Client: My target is a DUF7674 domain-containing protein from Actinomycetes, possibly just one domain of it, and my binder is an antibody Fv.

Target: MQLVSDLVTRIPEFRRTYETHVFHQGGVLPHVFFWDVVQDTVRSFLGEAPDAADWRRTLDFLEEQSARGVLGIDEVIVTSFLGDLPSPQEPGHAIVEQLGPVMAAKFVRIRPLG

Starting design: VH: QVQLQQSDAELVKPGASVKISCKASGYDVNLNAMHWVKQKPEQGLEWIGYILFLFGDAKYNEKFKGKATLTADKSSSTAYMQLNSLTSEDSAVYFCKMDTHKYWGQGTTLTVSS VL: DIVMTQSQKFMSTSLGNRVSVTCKASQNVNNYLAWFQQKPGQSPKTLIYSATNRASGVPDRFTGSGSGTDFTLTINNVQSEDLAEYFCQQSHSEPQTFGGGTKLEIK

Predicted structure:
């Protein structure tokens, strides 16, 4: 899976997350790894994690990857990033309004009520 | 088909060094760690450490720092473990394994004979 | 270091029986625990990862249970090919450590 290696290479702030994940899991489980990506991204959006990757950079990267239309990449982004974004009642839900056009269209398909 | 092929058994004298190889085939190693494990006859298993193909970084069990050096060649999908200053206590079977799959290498028997 | 204790070094059973291999961690390891099978003269084979997940190709008569400090590998309907040594391993804290192993034999 090139998605995770490209993310960690492009956004070095995810390197610690990657190393911890590999230590615990023995390698990369992309759907599990992206739970951590969501958490870091939402915390950055809320201003709660100055050492985490900047949420704008993460959303820009994922928008680029989602636009490529590669099935395996898109499945991880849709099910394990977009699907795990905060619900309307949770802090950080407003990050949904910051999605680029490709991811926004996919988000509406999987979560039409927000 | 994932396969881990380790180098042949070694018979060496005390004080020498050896380099054991582990080549992965049928798999993209970039997302994985290669772990190394020591097994003495009728004794337990010991974790030596791992190396990340993506960054070339290694982590070591403190007991093996200075004894073992882990390296990797991403282009050939091969990991290496060098063992230094060999003594009879280093006689064992050494395994490589990839953590996200069920595959272990076949083992490399090291005999350090005085 | 986290000590992984498998209190039974040997277990005897008959074909078709159910056996349970236990593993106790000296401190919390969450679900970062794996079970391995090693047959005589062979490399270890991963049976269970993340405490409860069967590795690909492992028969469903092998089940893992537990979390935290107490873990169990259960083998239902024991078959002749299950005669092996079984090890647990934690990957919660550095260094990763293994249990001492449990050898399963047929009476």
């Amino acid at each position: 899976m090139q998605l995770v290696s490209d993310l960690v290479t492009r956004i070095p702030e995810f390197r610690r997350t990657y190393e911890t994940h590999v230590f615990h899991q023995g390698g990369v489980l992309p759907h599990v790894f992206f739970w951590d990506v969501v958490q870091d991204t939402v915390r950055s959006f809320l201003g709660e994690a100055p050492d985490a990757a900047d949420w704008r950079r993460t959303l820009d990267f994922l928008e680029e990857q989602s636009a490529r239309g590669v099935l395996g990449i898109d499945e991880v982004i849709v099910t394990s990033f977009l699907g795990d974004l905060p619900s309307p009642q949770e802090p950080g839900h407003a990050i949904v309004e910051q999605l680029g056009p490709v991811m926004a269209a996919k988000f509406v398909r999987i979560r039409p009520l927000g | 088909q994932v396969q881990l092929q380790q180098s042949d058994a070694e018979l060496v004298k005390p004080g020498a060094s050896v380099k054991i190889s582990c080549k992965a085939s049928g798999y993209d190693v970039n997302l994985n760690a290669m772990h190394w494990v020591k097994q003495k006859p009728e004794q337990g298993l010991e974790w030596i450490g791992y190396i990340l193909f993506l960054f070339g970084d290694a982590k070591y069990n403190e007991k093996f720092k200075g004894k073992a050096t882990l390296t990797a060649d991403k282009s050939s999908s091969t990991a290496y473990m060098q063992l230094n200053s060999l003594t009879s206590e280093d006689s064992a079977v050494y395994f490589c394994k990839m953590d996200t799959h069920k595959y272990w290498g076949q083992g490399t028997t090291l005999t350090v004979s005085s | 270091d986290i000590v992984m204790t498998q209190s039974q070094k040997f277990m005897s059973t008959s074909l078709g029986n159910r056996v349970s291999v236990t593993c106790k961690a000296s401190q919390n390891v969450n679900n970062y625990l794996a079970w391995f099978q090693q047959k005589p003269g062979q490399s270890p084979k991963t049976l269970i990862y993340s405490a409860t997940n069967r590795a690909s190709g492992v028969p469903d008569r092998f089940t893992g249970s537990g979390s935290g400090t107490d873990f169990t590998l259960t083998i239902n309907n024991v078959q002749s090919e299950d005669l092996a040594e079984y090890f647990c391993q934690q990957s919660h804290s550095e260094p990763q450590t293994f249990g001492g192993g449990t050898k399963l034999e047929i009476k």

Where does the antibody sit?

Consultant: On a helical surface including R15, Y18, E19 and V22 through Q25, and on the following loop, G26 through L29. Numbering is sequential along each chain, not by an antibody scheme. All structures and outcomes here are computer predictions, not measurements.

Client: What about heavy-chain F55Y and D57T, in CDR-H2?

Consultant: F55 rests against the target's V8, R15 and Y18, while D57 forms a salt bridge with R15 but lies near E19. The variant comes out ahead in the prediction and becomes the working design. Y55 keeps R15 and Y18, and T57 only grazes R15 and E19. Relieving repulsion from E19 may outweigh the lost salt bridge, though either substitution could be responsible.

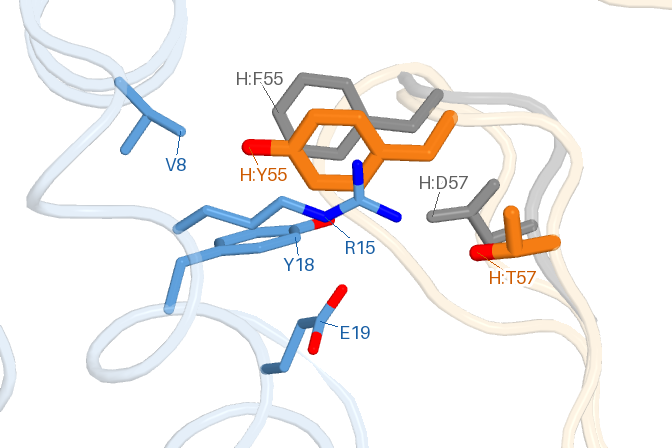
Heavy-chain F55Y and D57T near V8, R15, Y18 and E19, with old side chains gray, new ones orange and target residues blue. In every panel, a dashed line is a polar contact in that particular model; only those that persist from model to model count as bonds in the text.

Client: And heavy-chain N32K with T100V?

Consultant: N32, in CDR-H1, brushes the target's Y18, G26 and G27. T100, in CDR-H3, makes backbone hydrogen bonds with Q25 and G26 and contacts Q25, G27 and L29. Computed binding goes down. The model cannot place this variant reliably, so any explanation is tentative; a long, charged lysine may suit that uncharged patch poorly.

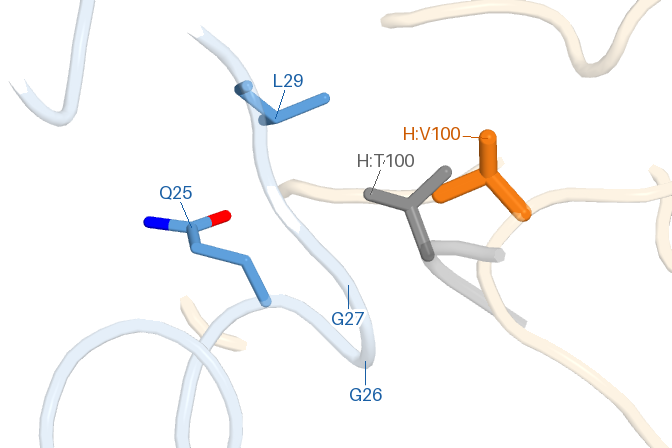
Heavy-chain T100V beside the target's Q25, G26, G27 and L29.

Client: Suppose we make heavy-chain Y27F and L52I.

Consultant: Y27 has no lasting target contact, while L52 lies against the target's Y18, E19 and V22. The prediction is essentially unchanged, so neither is kept. I52 retains only E19, but heavy-chain A33 gains a backbone bond with G26 and heavy-chain Y55 reaches E19, perhaps compensating.

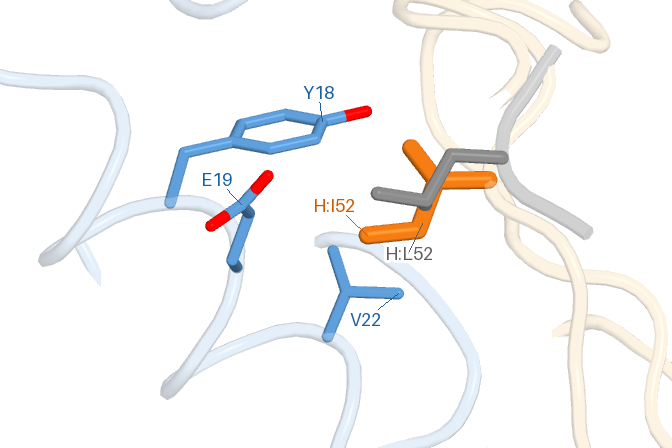
Heavy-chain L52I with the target's Y18, E19 and V22.

Client: How about heavy-chain N30T and H35F?

Consultant: N30 skims the target's S5 and Y18, and H35 skims V22 and G26. The modelled interface improves, and both join the working design. T30 remains peripheral, whereas F35 settles against G26. Glycine has no side chain, so its exposed backbone plausibly suits a flat, nonpolar ring.

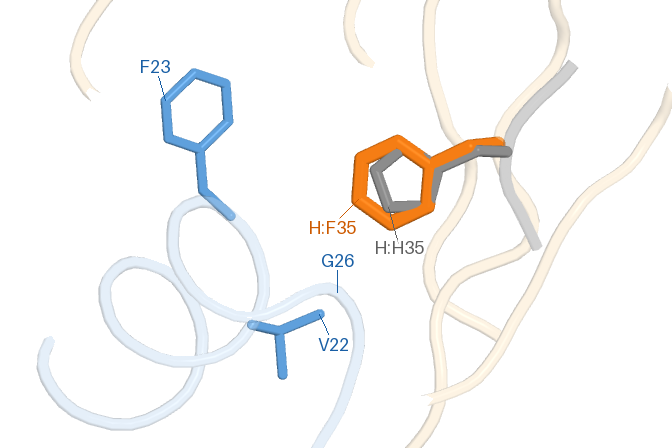
Heavy-chain H35F near the target's V22, F23 and G26.

Client: What happens with heavy-chain D99T and T100S?

Consultant: Both existing residues bond backbone to backbone with the target's G26, and T100 also touches L29. This variant underperforms in silico. T99 still hydrogen-bonds to G26, but S100 hardly reaches the loop. Losing threonine's methyl group probably costs nonpolar contact with L29.

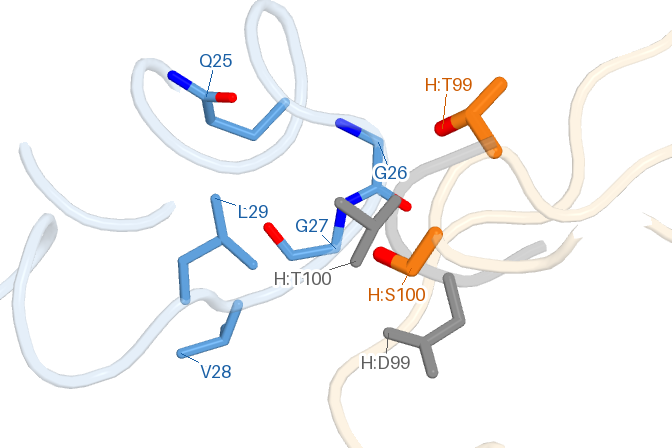
Heavy-chain D99T and T100S along the target's Q25 through L29.

Client: Take heavy-chain M98I with light-chain S91I.

Consultant: M98 just grazes the target's G26. S91, in CDR-L3, nestles against H24, hydrogen-bonding through both its backbone and its side chain. By the model, this pair is less likely to bind. I98 has no stable contact, and I91 touches H24 without those bonds, suggesting that nonpolar bulk cannot replace them.

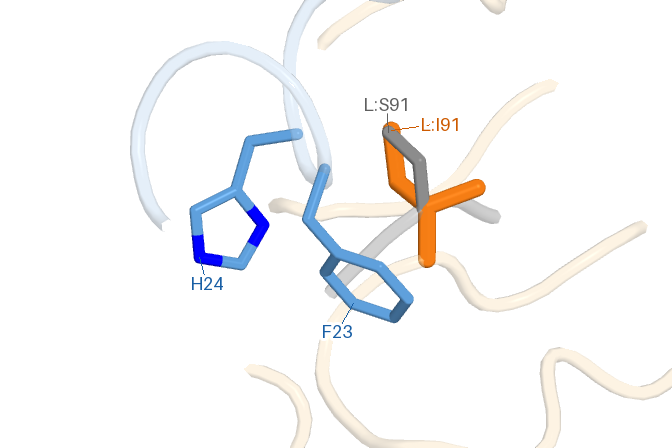
Light-chain S91I beside the target's F23 and H24.

Client: And heavy-chain F35Y with light-chain S91H?

Consultant: F35 sits on the target's G26, and S91 has its bonds to H24. The variant comes out behind in the prediction. Y35 adds hydrogen bonds to the backbone of V22 and F23, while H91 keeps the H24 bonds but loses the snug packing. Both side chains are larger, so crowding may cancel the value of the extra bonds.

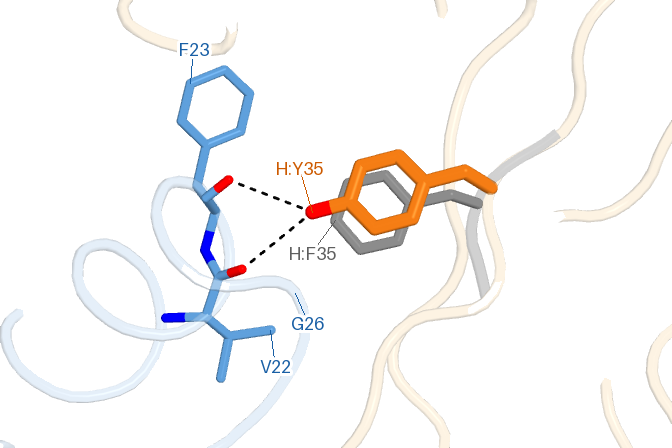
Heavy-chain F35Y with the target's V22, F23 and G26.

Client: What about heavy-chain Y50F and Y55A?

Consultant: Y50 leans on the target's F23, and Y55 covers R15 and Y18. The modelled interface deteriorates. F50 still meets F23, but A55 loses hold of the target. The likelier cost is the missing ring at 55, which offers a broad face to arginine and tyrosine.

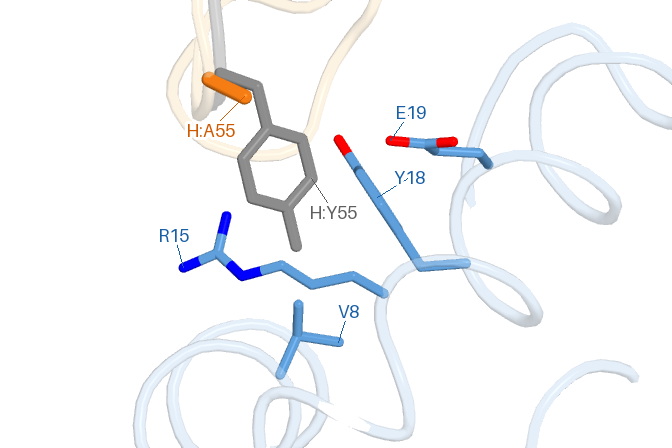
Heavy-chain Y55A near the target's V8, R15, Y18 and E19.

Client: Consider heavy-chain L31F, F35S, L54I and M98H together.

Consultant: L31 contacts the target's M1, V4, S5 and V28, and its backbone bonds to Y18. F35 rests on G26, L54 rests on Y18, and M98 brushes G26. Computed binding goes down. F31 keeps only S5 and the Y18 bond, and S35 no longer reaches the target, while I54 and H98 behave like their predecessors. Lost nonpolar contact at 31 and 35 is the probable cause.

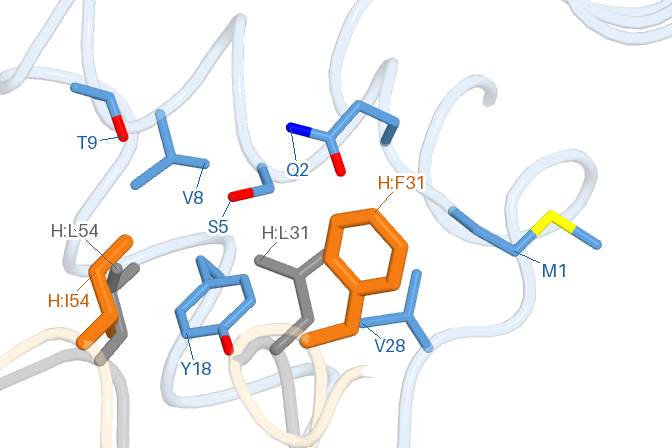
Heavy-chain L31F and L54I among the target's M1, Q2, S5, V8, T9, Y18 and V28.

Client: How does heavy-chain H101S with light-chain E94W fare?

Consultant: H101 lies against the target's G26, and E94 against F23. This variant falls far behind in the prediction, with no trustworthy binding pose. Tryptophan might overfill the space around F23, or serine might leave the loop unsupported, but there are no reliable contacts to decide between them.

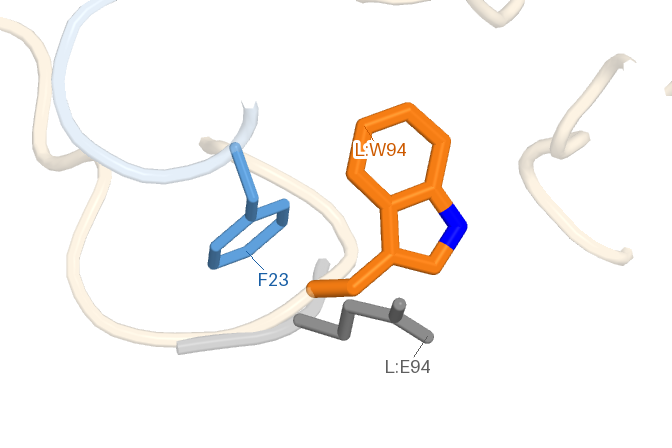
Light-chain E94W beside the target's F23.

Client: And heavy-chain N32L with light-chain Q96I?

Consultant: N32 lightly touches the target's Y18, G26 and G27. Q96 contacts F23 and hydrogen-bonds to its backbone. The pair underperforms in silico. L32 only skims Y18, and I96 touches F23 without the bond. Heavy-chain W47 also loses F23, and heavy-chain L52 loses V22, so the substitutions may disturb how the helix is seated.

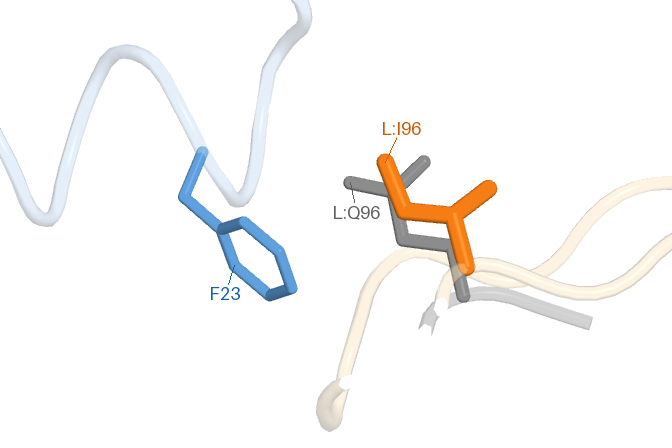
Light-chain Q96I beside the target's F23.

Client: What if we combine heavy-chain F35H and light-chain Q96A?

Consultant: F35 currently covers the target's G26, and Q96 bonds to the backbone of F23. The model makes this variant less likely to bind. H35 only grazes V22 and G26, and A96 keeps F23 contact without the bond. Heavy-chain T57 gains a bond to R15, apparently not enough. The result fits a preference for phenylalanine at 35, without isolating it.

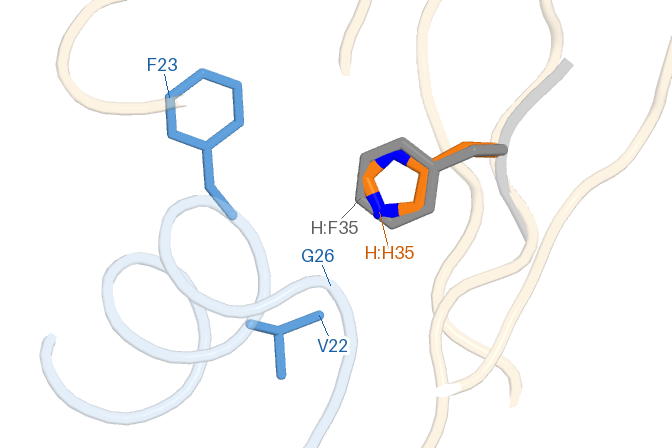
Heavy-chain F35H near the target's V22, F23 and G26.

Client: How about heavy-chain D99R and light-chain S50N?

Consultant: D99 has its backbone bond with the target's G26, and S50, in CDR-L2, hydrogen-bonds to Q25. Computed binding drops. Both bonds survive, so the contacts do not explain the decline.

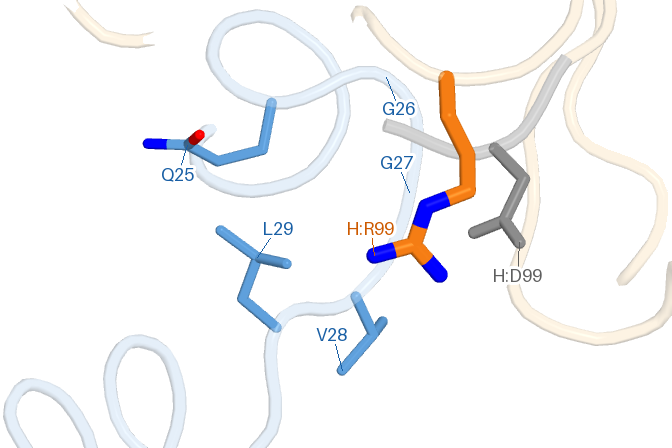
Heavy-chain D99R along the target's Q25 through L29.

Client: And heavy-chain T100V with K102G?

Consultant: T100 bonds to the backbone of the target's G26 and touches L29; K102 has no persistent target contact. This variant outperforms the working design in silico and replaces it. V100 gives up the bond but spreads across Q25, G27, V28 and L29. Swapping a hydroxyl for a methyl plausibly suits this largely nonpolar loop, and G102, still out of contact, may affect the shape of CDR-H3. That points to N32K as the earlier problem, although the surrounding sequence differs.

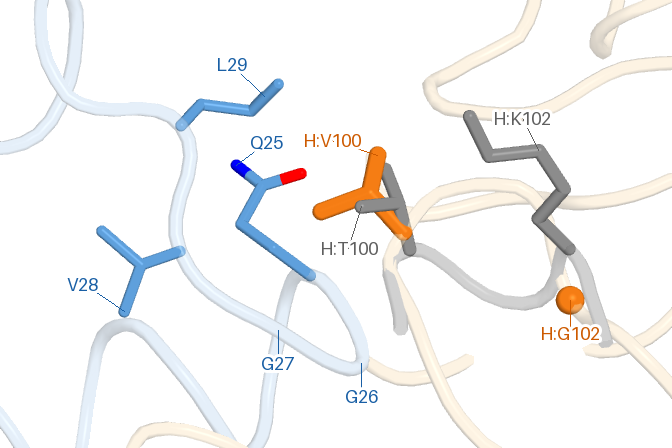
Heavy-chain T100V and K102G with the target's Q25 through L29.

Client: What about heavy-chain D28G, N32D and L52F, plus light-chain Q96A?

Consultant: D28 makes no consistent contact. N32 brushes the target's Y18, V22, G26 and G27, L52 meets E19 and V22, and Q96 bonds to the backbone of F23. The modelled interface improves, and all four enter the working design. D32 hydrogen-bonds to Y18 and contacts V28, F52 spans Y18, E19 and V22, and A96 still touches F23. Heavy-chain T57 bonds to R15, while heavy-chain L31 leaves M1, V4 and S5. A closer fit around Y18 seems the best explanation, though no single substitution can claim it.

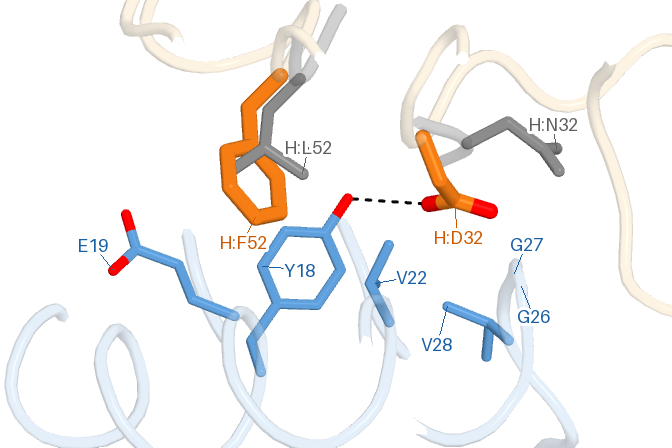
Heavy-chain L52F and N32D around the target's Y18, E19, V22, G26, G27 and V28.

Client: Suppose we make heavy-chain F35K and L54F.

Consultant: F35 now rests on the target's V22 and G26, while L54 skims V8 and T9. Computed binding goes down sharply. K35 bonds to the backbone of G26 but loses V22, F54 stays marginal, and heavy-chain W47 loses F23. Burying a charge where a nonpolar ring sat is the likely penalty.

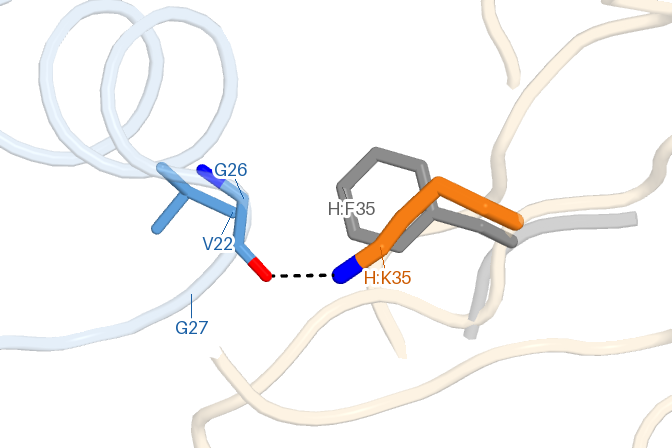
Heavy-chain F35K near the target's V22, G26 and G27.

Client: And heavy-chain A33Y with T57A?

Consultant: A33 just reaches the target's V22, and T57 hydrogen-bonds to R15. The variant comes out behind in the prediction. Y33 contacts V22, G27 and V28 and bonds to the backbone of V28, but heavy-chain D32 and Y55 both stop packing against Y18. A57 loses the R15 bond. The new ring may win its contacts by displacing its neighbours.

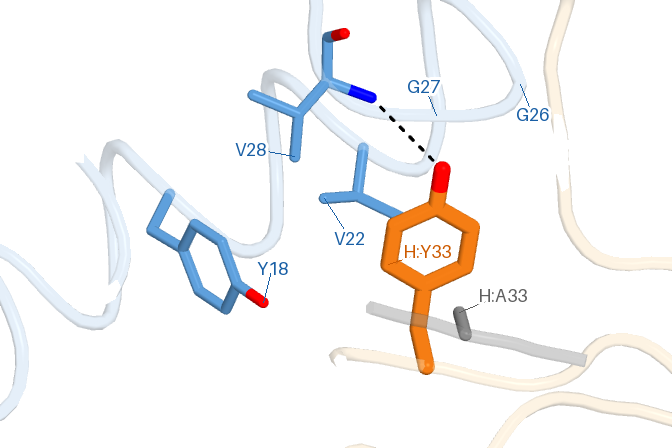
Heavy-chain A33Y among the target's Y18, V22, G26, G27 and V28.

Client: What about heavy-chain L31S and D32E?

Consultant: L31 now only grazes the target's Y18, while D32 bonds to Y18 and contacts V28. Computed binding holds about level, so the working design stays. S31 bonds to Y18 through its own backbone and also to the backbone of M1, while the longer E32 bonds to the backbone of V28 instead of Y18. The exchanges seem to balance.

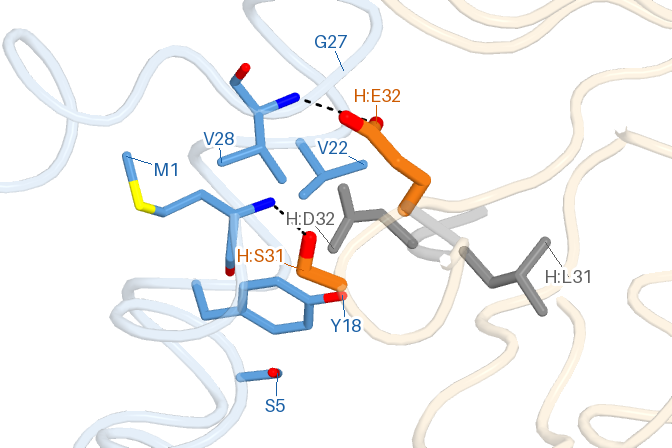
Heavy-chain L31S and D32E with the target's M1, S5, Y18, V22, G27 and V28.

Client: Which design is best overall?

Consultant: The one carrying heavy-chain D28G, N30T, N32D, H35F, L52F, F55Y, D57T, T100V and K102G, with light-chain Q96A. It comes out far ahead of the start in the prediction, with a confidently modelled interface.

Final design: VH: QVQLQQSDAELVKPGASVKISCKASGYGVTLDAMFWVKQKPEQGLEWIGYIFFLYGTAKYNEKFKGKATLTADKSSSTAYMQLNSLTSEDSAVYFCKMDVHGYWGQGTTLTVSS VL: DIVMTQSQKFMSTSLGNRVSVTCKASQNVNNYLAWFQQKPGQSPKTLIYSATNRASGVPDRFTGSGSGTDFTLTINNVQSEDLAEYFCQQSHSEPATFGGGTKLEIK

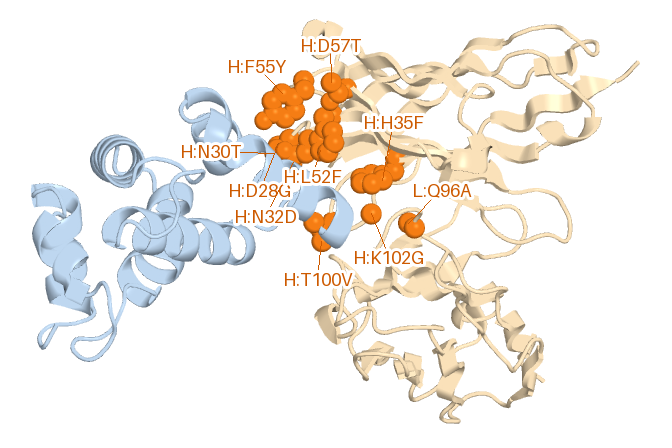
The final complex, with the target pale blue, the binder pale orange and side chains that differ from the start as orange spheres.

Client: So what does this target want from a binder?

Consultant: The predictions favor aromatic cover for its helix: heavy-chain F52 and Y55 across R15, Y18, E19 and V22, and heavy-chain F35 over V22 and G26. Short polar side chains complete that face, with heavy-chain D32 bonding to Y18 and T57 to R15, though glutamate at 32 appears tolerable.

The target's F23 is enclosed by heavy-chain W47 and Y50 and light-chain S91, E94 and A96. Small light-chain serines at 91 and 50 bond to H24 and Q25. On the loop, the model favors a backbone bond from heavy-chain D99 to G26 and a compact, nonpolar valine at heavy-chain 100.

Because substitutions come in groups, individual blame remains an inference. Still, the predictions argue against lysine at heavy-chain 32 or 35, replacing heavy-chain F35 with something polar, removing the ring at heavy-chain 55, and adding bulk at heavy-chain 33 or light-chain 91 and 94. An extra hydrogen bond does not appear to make up for a poorer fit.